The target is a bacterial PIN domain-containing protein: MEQKIIDTNIILRFLTKDDESLYRRAVDIFRKAESGEYRLVVKPIVVAEVAFVLESFYKQKRLQIADALKVFLSQKWLKVEERKVLLSLWGSYEDGQHFVDSYLLATAREQKVGLLTFDKQLSKQI

The starting binder is a nanobody, numbered sequentially along its chain: QVQLVETGGGLVQPGGSLRLSCTASGFTSISSLMTWYRQAPGKQRELVAVILLKGTNANYTDSVRGRFTISRDNTKNMVYLQMNSLKPEDTAVYYCNVFPDQSWGQGTQVTVSS

Predicted starting complex, target first:
């Protein structure tokens, strides 16, 4: 099955519907992936950017961002790189940790490796 | 902004069922992601169910999985929550929401009591 990498903007149009024309195009892209026409690859860095934009530009609360992205990343017809890490980070994120720090904590726990940091708050979570 | 109106709440005995409805008012169609939240007295609003696109793309909080079913009818701009095997801990005000809207309606009260 052909794989295609999806960018941040397609996900944002799909989740926010802030541009009706681009929203309809995004829905078509996701419907074709759901039907098996191709497989969409979701990269962790794209998820980070989506979370940042939803918070900083769209002013969404962290709980709502986490809820939306958990269901999006759970779709079996998506190829989500590091899905287990990306689904497990949201507790820390909701508690106020930055996305990248939450991702690093989840990664370190999943891989059973240490995390080196100068961040005092992040160190307490290790 | 989309205005959503929740209906279908009520008083029901444990083990009973209710069907909640959420309708869009005005001219705006509902988006890809629709949610049901609930808020019990003294607790934070929590996710109950979310549906993405049409059909079976749904997810549920663990405490309701297998008992509640979210569905949508895009031709009527409606979202439903079928609640079966209701328990006292399901007592709350239930709200529907369209992501990324931060506006909340009045909700619909569900009370599960003997």
């Amino acid at each position: 099955m052909e794989q295609k990498i999806i960018d941040t903007n397609i996900i944002l149009r799909f989740l926010t519907k802030d541009d009706e024309s681009l929203y309809r195009r995004a829905v078509d892209i996701f419907r074709k992936a759901e039907s098996g026409e191709y497989r969409l690859v979701v990269k962790p860095i794209v998820v980070a950017e989506v979370a940042f934009v939803l918070e900083s530009f769209y002013k969404q609360k962290r709980l709502q961002i986490a809820d939306a992205l958990k269901v999006f990343l759970s779709q079996k017809w998506l190829k989500v790189e590091e899905r287990k890490v990306l689904l497990s980070l949201w507790g820390s994120y909701e508690d106020g940790q930055h996305f990248v720090d939450s991702y690093l904590l989840a990664t370190a726990r999943e891989q059973k490796v240490g995390l080196l940091t100068f961040d005092k708050q992040l160190s307490k979570q290790i | 902004q989309v205005q959503l109106v929740e209906t279908g709440g009520g008083l029901v005995q444990p083990g009973g069922s209710l069907r909640l409805s959420c309708t869009a008012s005005g001219f705006t169609s509902i988006s890809s992601l629709m949610t049901w939240y609930r808020q019990a007295p003294g607790k934070q609003r929590e996710l109950v169910a979310v549906i993405l696109l049409k059909g079976t793309n749904a997810n549920y909080t663990d405490s309701v999985r297998g008992r509640f079913t979210i569905s949508r009818d895009n031709t009527k701009n409606m979202v439903y929550l079928q609640m079966n095997s209701l328990k006292p801990e399901d007592t709350a005000v239930y709200y529907c929401n369209v992501f990324p809207d931060q506006s909340w309606g009045q909700g619909t009260q569900v009370t599960v009591s003997s």

The structures and binding effects described here come from computation, not measurement.

## Variant 1: positions 31 and 57

With S31->D and N57->S in the binder, predicted binding is weaker. D31 gains a salt bridge to target R31, and S57 hydrogen bonds to target E34, Q75 and W77. However, binder S29 loses a hydrogen bond to target K17, and binder S32 loses one to target Y23 along with its packing against F14. These losses may outweigh the gains.

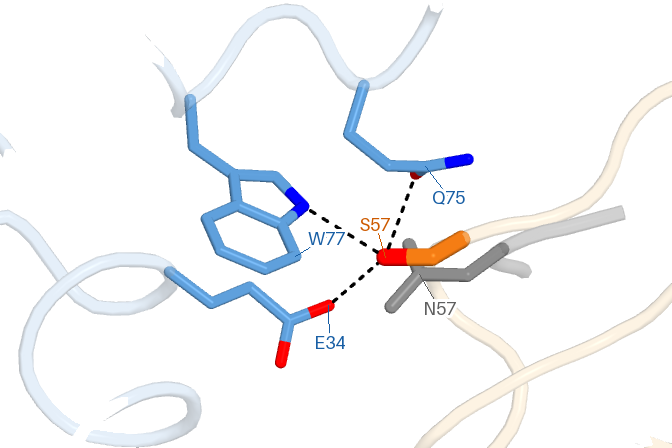
N57->S near target E34, Q75 and W77, with the old side chain gray, the new one orange and target residues blue. Dashes in these pictures mark polar contacts in a single prediction; the text follows the consensus of the predictions, so the two can differ.

## Variant 2: positions 32 and 33

S32->N and L33->Y make the modelled interface deteriorate sharply, leaving no reliable placement for the binder. In the starting design, S32 hydrogen bonds to target Y23 and the backbone of F14, while L33 rests against target A68. Both replacements are larger, so crowding is plausible.

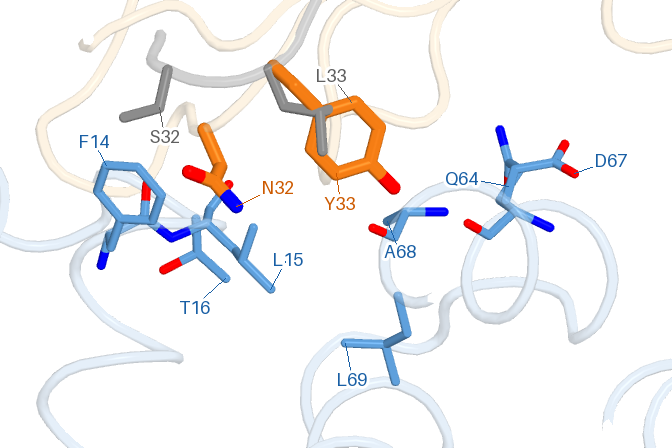
S32->N and L33->Y overlaid on the earlier pose, near target F14, L15 and A68.

## Variant 3: positions 29, 52 and 57

Predicted binding is much weaker with S29->F, L52->W and N57->S. The model cannot settle on a binding mode, so the new contacts are unknown. Phenylalanine cannot make the side-chain hydrogen bond that S29 offers target K17, but any of the changes could contribute.

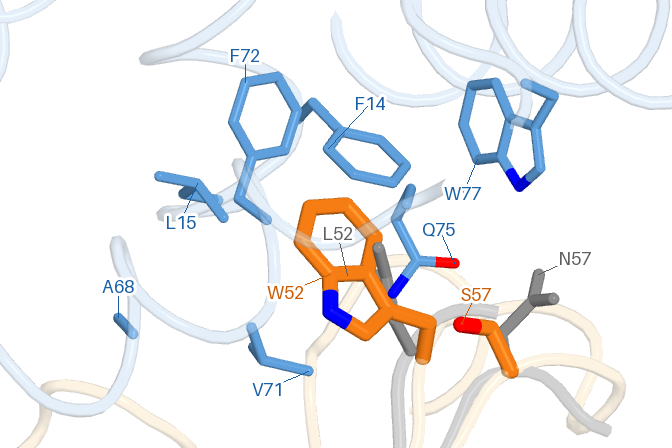
L52->W and N57->S overlaid on the earlier pose, near target F14, F72, Q75 and W77.

## Variant 4: positions 29 and 30

S29->T and I30->T leave predicted binding essentially unchanged. T29 gives up serine's hydrogen bonds to target K17, while the backbone of T30 gains one to target Y23. The exchange may roughly balance, and the starting design remains the best design so far.

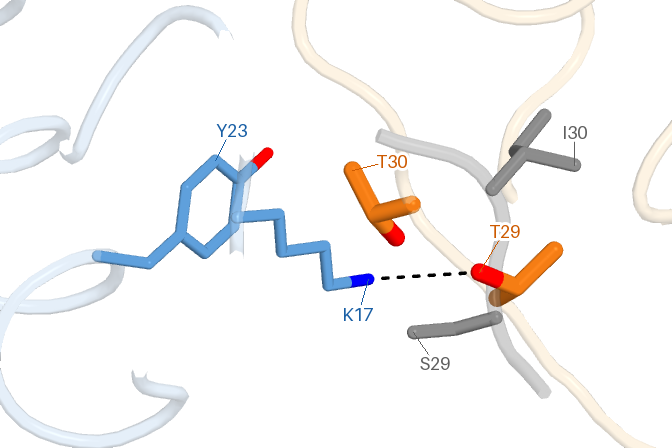
S29->T and I30->T beside target K17 and Y23.

## Variant 5: positions 32, 52 and 100

The modelled interface deteriorates with S32->N, L52->I and P100->Y. The binder's position becomes uncertain, so contacts offer no explanation. The original residues all touch the target: S32 at F14 and Y23, L52 at F14 and Q75, and P100 at T16 and Q60. S32->N has now appeared in two weaker variants, though never alone.

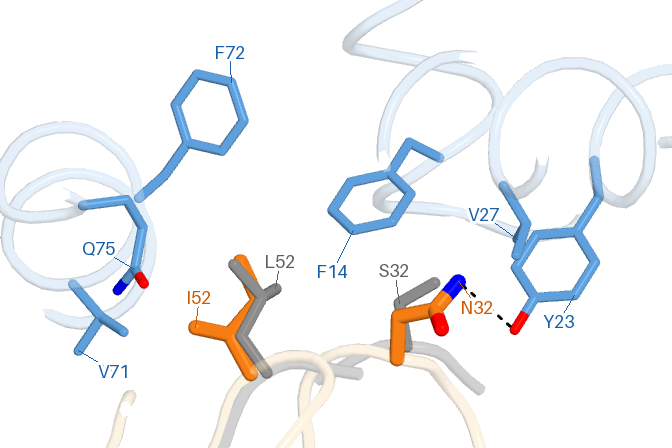
S32->N and L52->I near target F14, Y23 and Q75.

## Variant 6: positions 29 and 30

Pairing S29->T with I30->A gives weaker predicted binding. T29 again lets go of target K17, but A30 only grazes target Y23, and binder S32 loses a hydrogen bond to that tyrosine. The sole difference from variant 4 is alanine in place of threonine, suggesting that T30 helps this CDR1 loop stay against Y23.

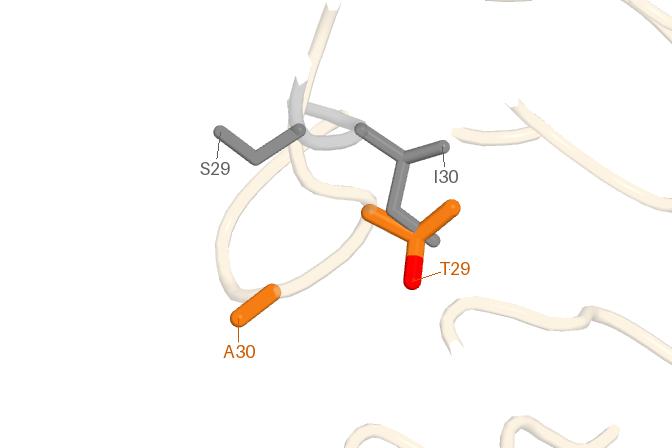
S29->T and I30->A, with the old binder overlaid on the new pose and no target residue close enough to draw.

## Variant 7: positions 31, 100 and 101

After S31->L, P100->D and D101->Y, predicted binding is far weaker, and no dependable pose emerges. S31 and D101 have only marginal contacts to lose, whereas P100 lies against target T16 and Q60. Putting a charge there, near the hydrophobic target L15, may be costly.

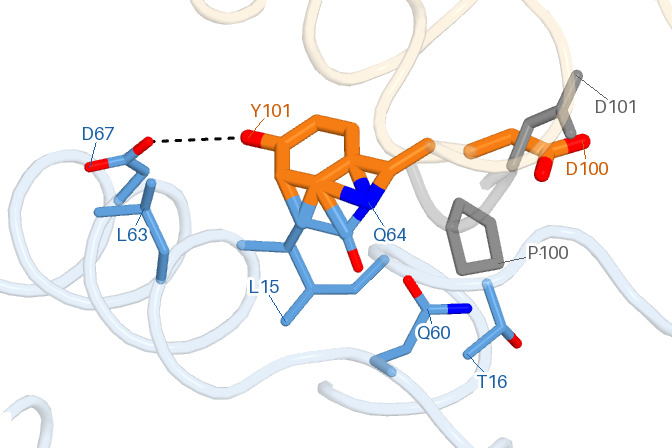
P100->D and D101->Y near target L15, T16, Q60 and Q64.

## Variant 8: positions 99 and 102

F99->I and Q102->S cause a large deterioration of the modelled interface, with the binder's placement unresolved. Q102 only skirts the target, but F99 lies among target L15, L54, Q60, Q64 and A68. A smaller, branched isoleucine probably cannot cover the same surface.

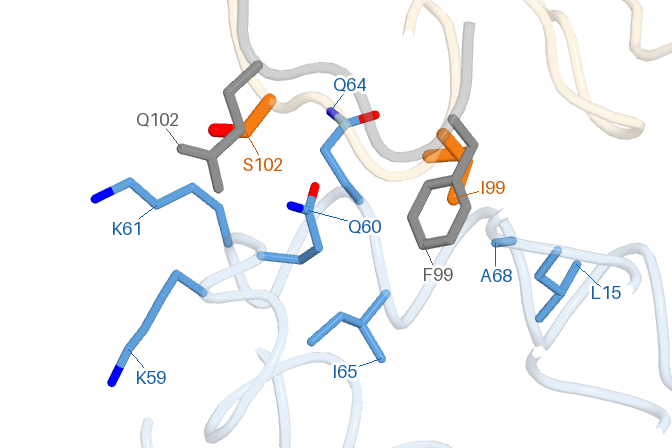
F99->I and Q102->S near target L15, Q60, Q64 and A68.

## Variant 9: positions 53, 99 and 102

With L53->F, F99->L and Q102->N, predicted binding is again much weaker and the pose unreliable. F99 once more loses its ring, while a larger side chain replaces L53, which sits against target F14, V27 and W77. Either could spoil the fit.

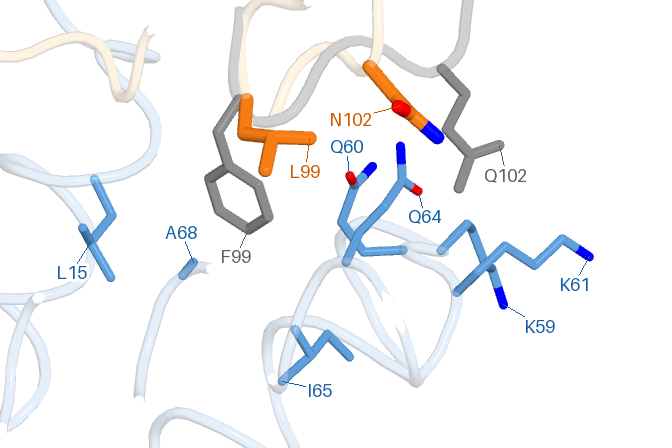
F99->L and Q102->N overlaid on the earlier pose, near target L15, Q60, Q64 and A68.

## Variant 10: positions 52, 57 and 100

The modelled interface improves with L52->W, N57->S and P100->F, and this becomes the best design so far. In CDR2, W52 keeps leucine's contacts with target F14 and Q75 and adds F72 and W77, an aromatic patch well suited to its broad ring. S57 makes only light contact.

In CDR3, F100 settles among target L15, L54, Q60, Q64, I65 and A68, largely where F99 used to sit, and F99 shifts toward target D67 and V71. Binder N59 gains a hydrogen bond to target Q75, while S29 loses one to K17. Burying more nonpolar surface probably explains the gain, though the changes cannot be credited separately. Variant 3 shares both CDR2 changes, so their effect evidently depends on what accompanies them.

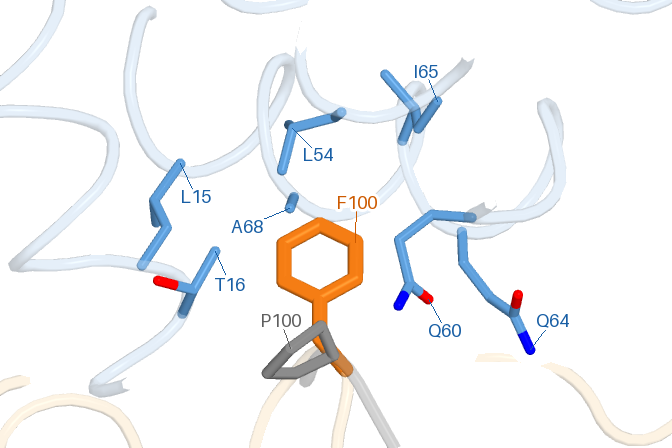
P100->F among target L15, L54, Q60, Q64, I65 and A68.

## Variant 11: positions 28 and 100

T28->S and F100->L make predicted binding much weaker, with no trustworthy pose. T28 only brushes target E20, so the likelier cause is losing the phenylalanine ring from the site around target L15, L54 and I65. Being hydrophobic may not be enough there.

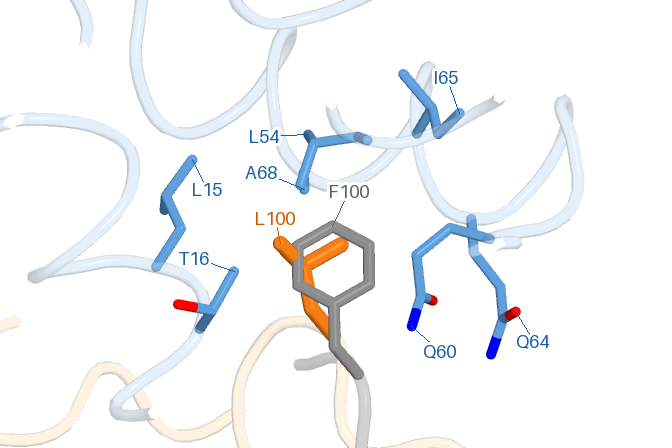
F100->L near target L15, L54, I65 and A68.

## Variant 12: positions 27, 56 and 57

Under F27->R, T56->H and S57->W, the modelled interface deteriorates severely and the binder cannot be placed with confidence. T56 had a hydrogen bond to target E34, and tryptophan adds considerable bulk next door. R27 might also be repelled by target K17. These possibilities cannot be separated.

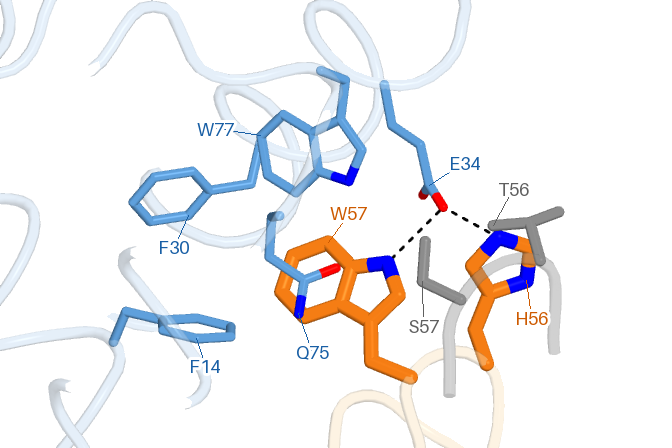
T56->H and S57->W near target E34, Q75 and W77.

## Variant 13: positions 33 and 52

Predicted binding is weaker with L33->I and W52->F. I33 still meets target F14, as leucine did. F52 keeps target F14, Q75 and W77 and touches V71, but no longer reaches F72. The larger tryptophan ring may fill this patch better, although isoleucine's different shape could also matter.

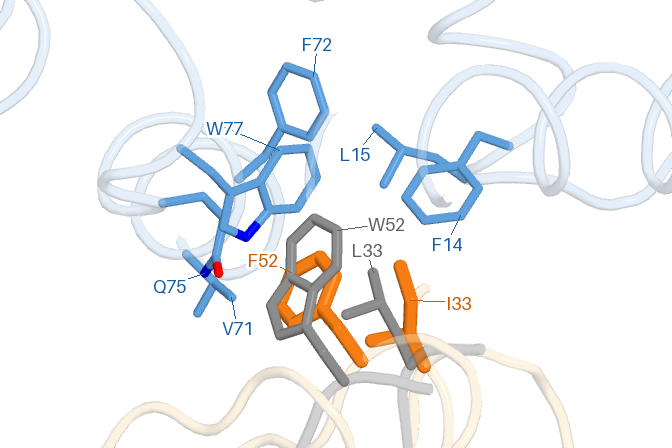
L33->I and W52->F near target F14, V71, F72, Q75 and W77.

## Variant 14: positions 99 and 100

F99->W and F100->G bring far weaker predicted binding and an undetermined pose. Glycine has no side chain to fill the site F100 occupied, and it makes a loop more flexible. Tryptophan meanwhile enlarges the residue lying against target D67, A68 and V71. Both could hurt.

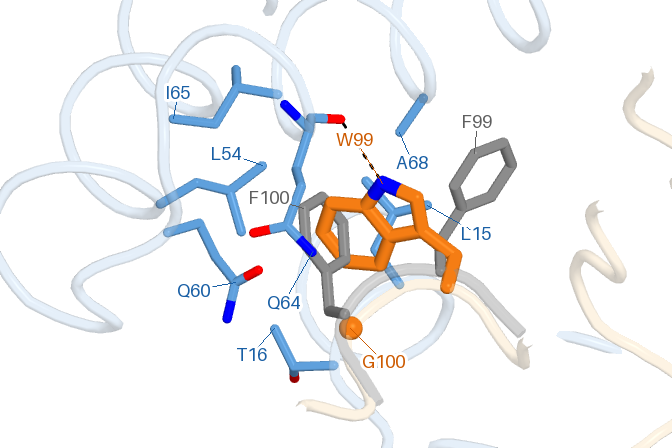
F99->W and F100->G near target L15, L54, I65 and A68.

## Variant 15: positions 31 and 101

With S31->D and D101->N, predicted binding is stronger, making this the best design so far. S31 had only glancing contacts, whereas D31 lies against target V27 and pairs its negative charge with target R31. Binder F27 also gains contact with target K17. Position 101 has no persistent contact before or after, so the salt bridge is the more evident explanation, though removing the charge at 101 may help. The same bridge formed in variant 1, a reminder that one good contact does not decide an outcome.

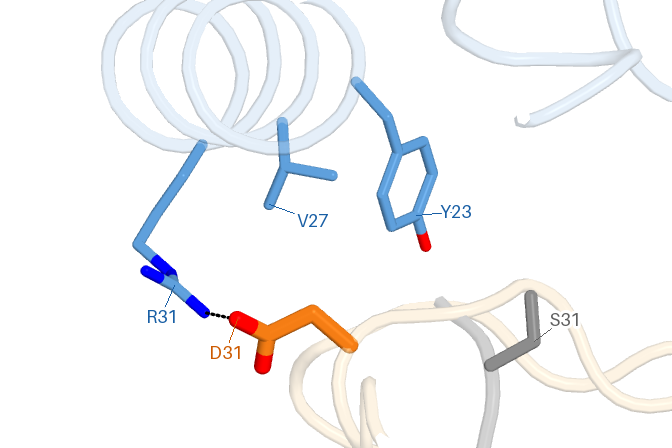
S31->D near target Y23, V27 and R31, with the old binder overlaid on the new pose.

## Variant 16: positions 57 and 99

The modelled interface deteriorates greatly with S57->N and F99->W. N57 regains its hydrogen bond to target E34. W99 keeps target A68 and V71 and reaches L15, but loses D67, and binder F27 leaves target K17. The larger ring may disturb how the binder sits, although these modest shifts do not fully explain so large a loss.

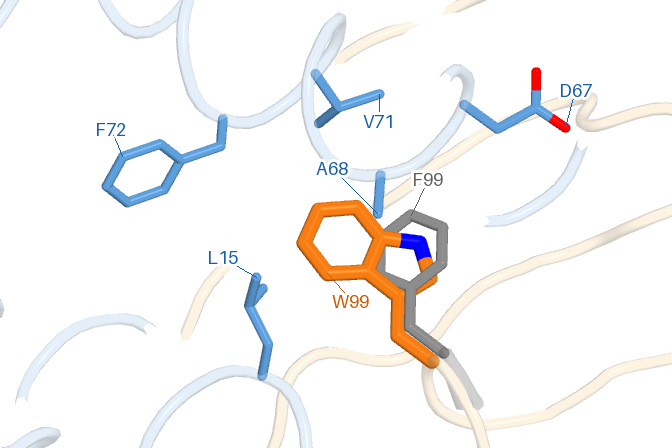
F99->W near target L15, D67, A68 and V71.

## Variant 17: positions 29 and 100

S29->Q and F100->I leave predicted binding much weaker. Position 29 stays out of lasting contact. I100 touches the same target residues as F100 and even adds a backbone hydrogen bond to L15. Yet binder F99 moves from target D67 and A68 toward K17, and framework L47 also loses D67. The ring at 100 seems to help position its neighbors as well as fill its own site.

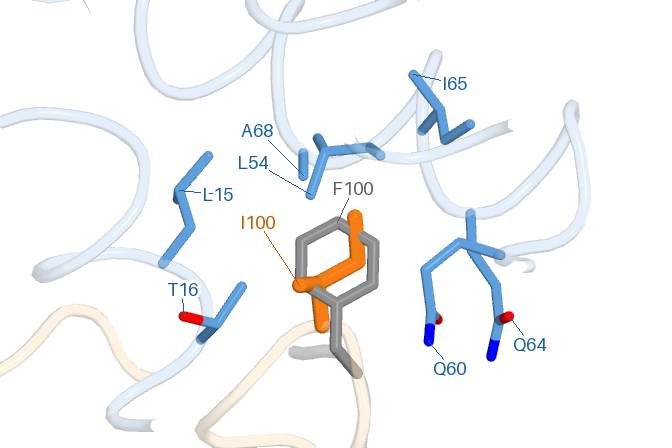
F100->I among target L15, L54, Q60, Q64, I65 and A68.

## Variant 18: positions 53, 99 and 102

L53->F, F99->L and Q102->N, now made on the improved binder, again cause the modelled interface to deteriorate sharply. F53 extends from target V27 to F14 and F30, and N102 trades a hydrogen bond to target Q60 for one to Q64. L99 keeps target A68 but loses D67 and V71, and binder F27 loses target K17. Reduced coverage at 99 is a plausible cause.

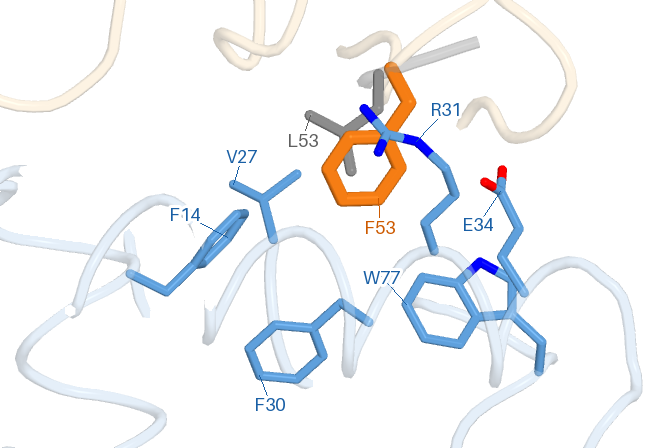
L53->F near target F14, V27 and F30.

## Variant 19: positions 29, 32 and 50

Predicted binding is far weaker with S29->W, S32->D and V50->M. W29 finds no stable partner, and M50 touches target V71 as valine did. D32 gains a salt bridge to target K17, but the backbone hydrogen bond to target Y23 disappears. Binder F27 and Q102 lose their contacts with target K17 and Q60, and binder K54 approaches the like-charged target R31. The new bridge apparently cannot offset these disruptions.

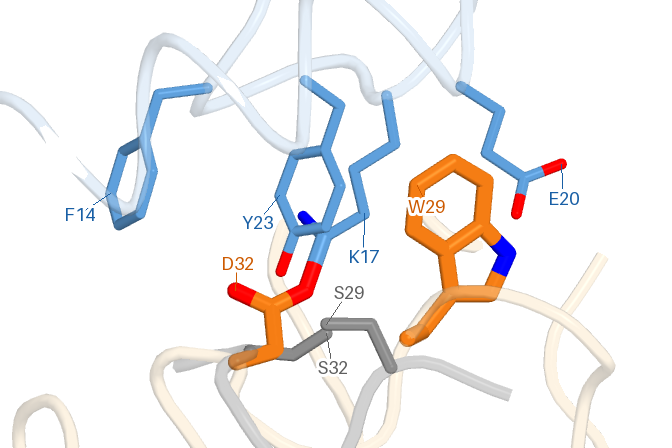
S29->W and S32->D near target F14, K17, E20 and Y23.

## The resulting design

The best design overall is variant 15, carrying S31->D, L52->W, N57->S, P100->F and D101->N. Its predicted binding is much stronger than the starting design's, and its interface is modelled with moderate confidence.

Final sequence: QVQLVETGGGLVQPGGSLRLSCTASGFTSIDSLMTWYRQAPGKQRELVAVIWLKGTSANYTDSVRGRFTISRDNTKNMVYLQMNSLKPEDTAVYYCNVFFNQSWGQGTQVTVSS

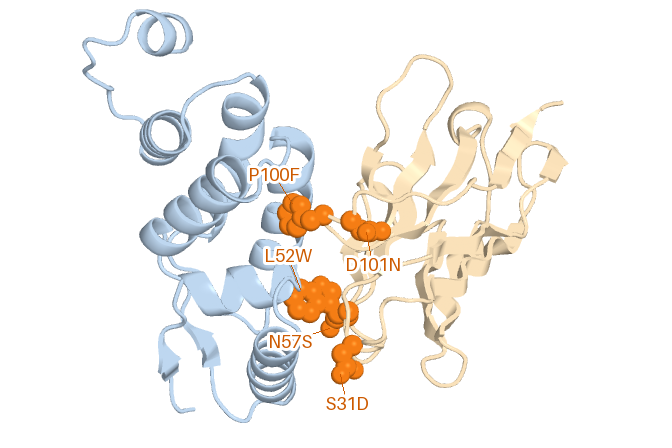
The final complex, with the target pale blue, the binder pale orange and the side chains that differ from the start as orange spheres.

## What this target wants from a binder

The predictions favor an interface built on aromatic side chains. Binder F100 fills the site around target L15, L54, I65 and A68, with F99 beside it on D67, A68 and V71. Binder W52 covers target F14, V71, F72, Q75 and W77. Aliphatic residues support them: L33 against target F14, V50 against V71, L53 against V27 and L47 against D67.

Around this core, the predictions favor an acidic residue at binder position 31 facing target R31, and a small serine at 32 whose backbone bonds to target Y23. Binder Y37, N59 and Q102 add hydrogen bonds to target Q64, Q75 and Q60, respectively.

They disfavor replacing F99 with an aliphatic residue or tryptophan, removing the ring at 100, shrinking W52 and enlarging S32. Every variant combines changes, so these preferences are inferences. A new hydrogen bond or salt bridge appears to be a poor trade when it displaces the contacts around it.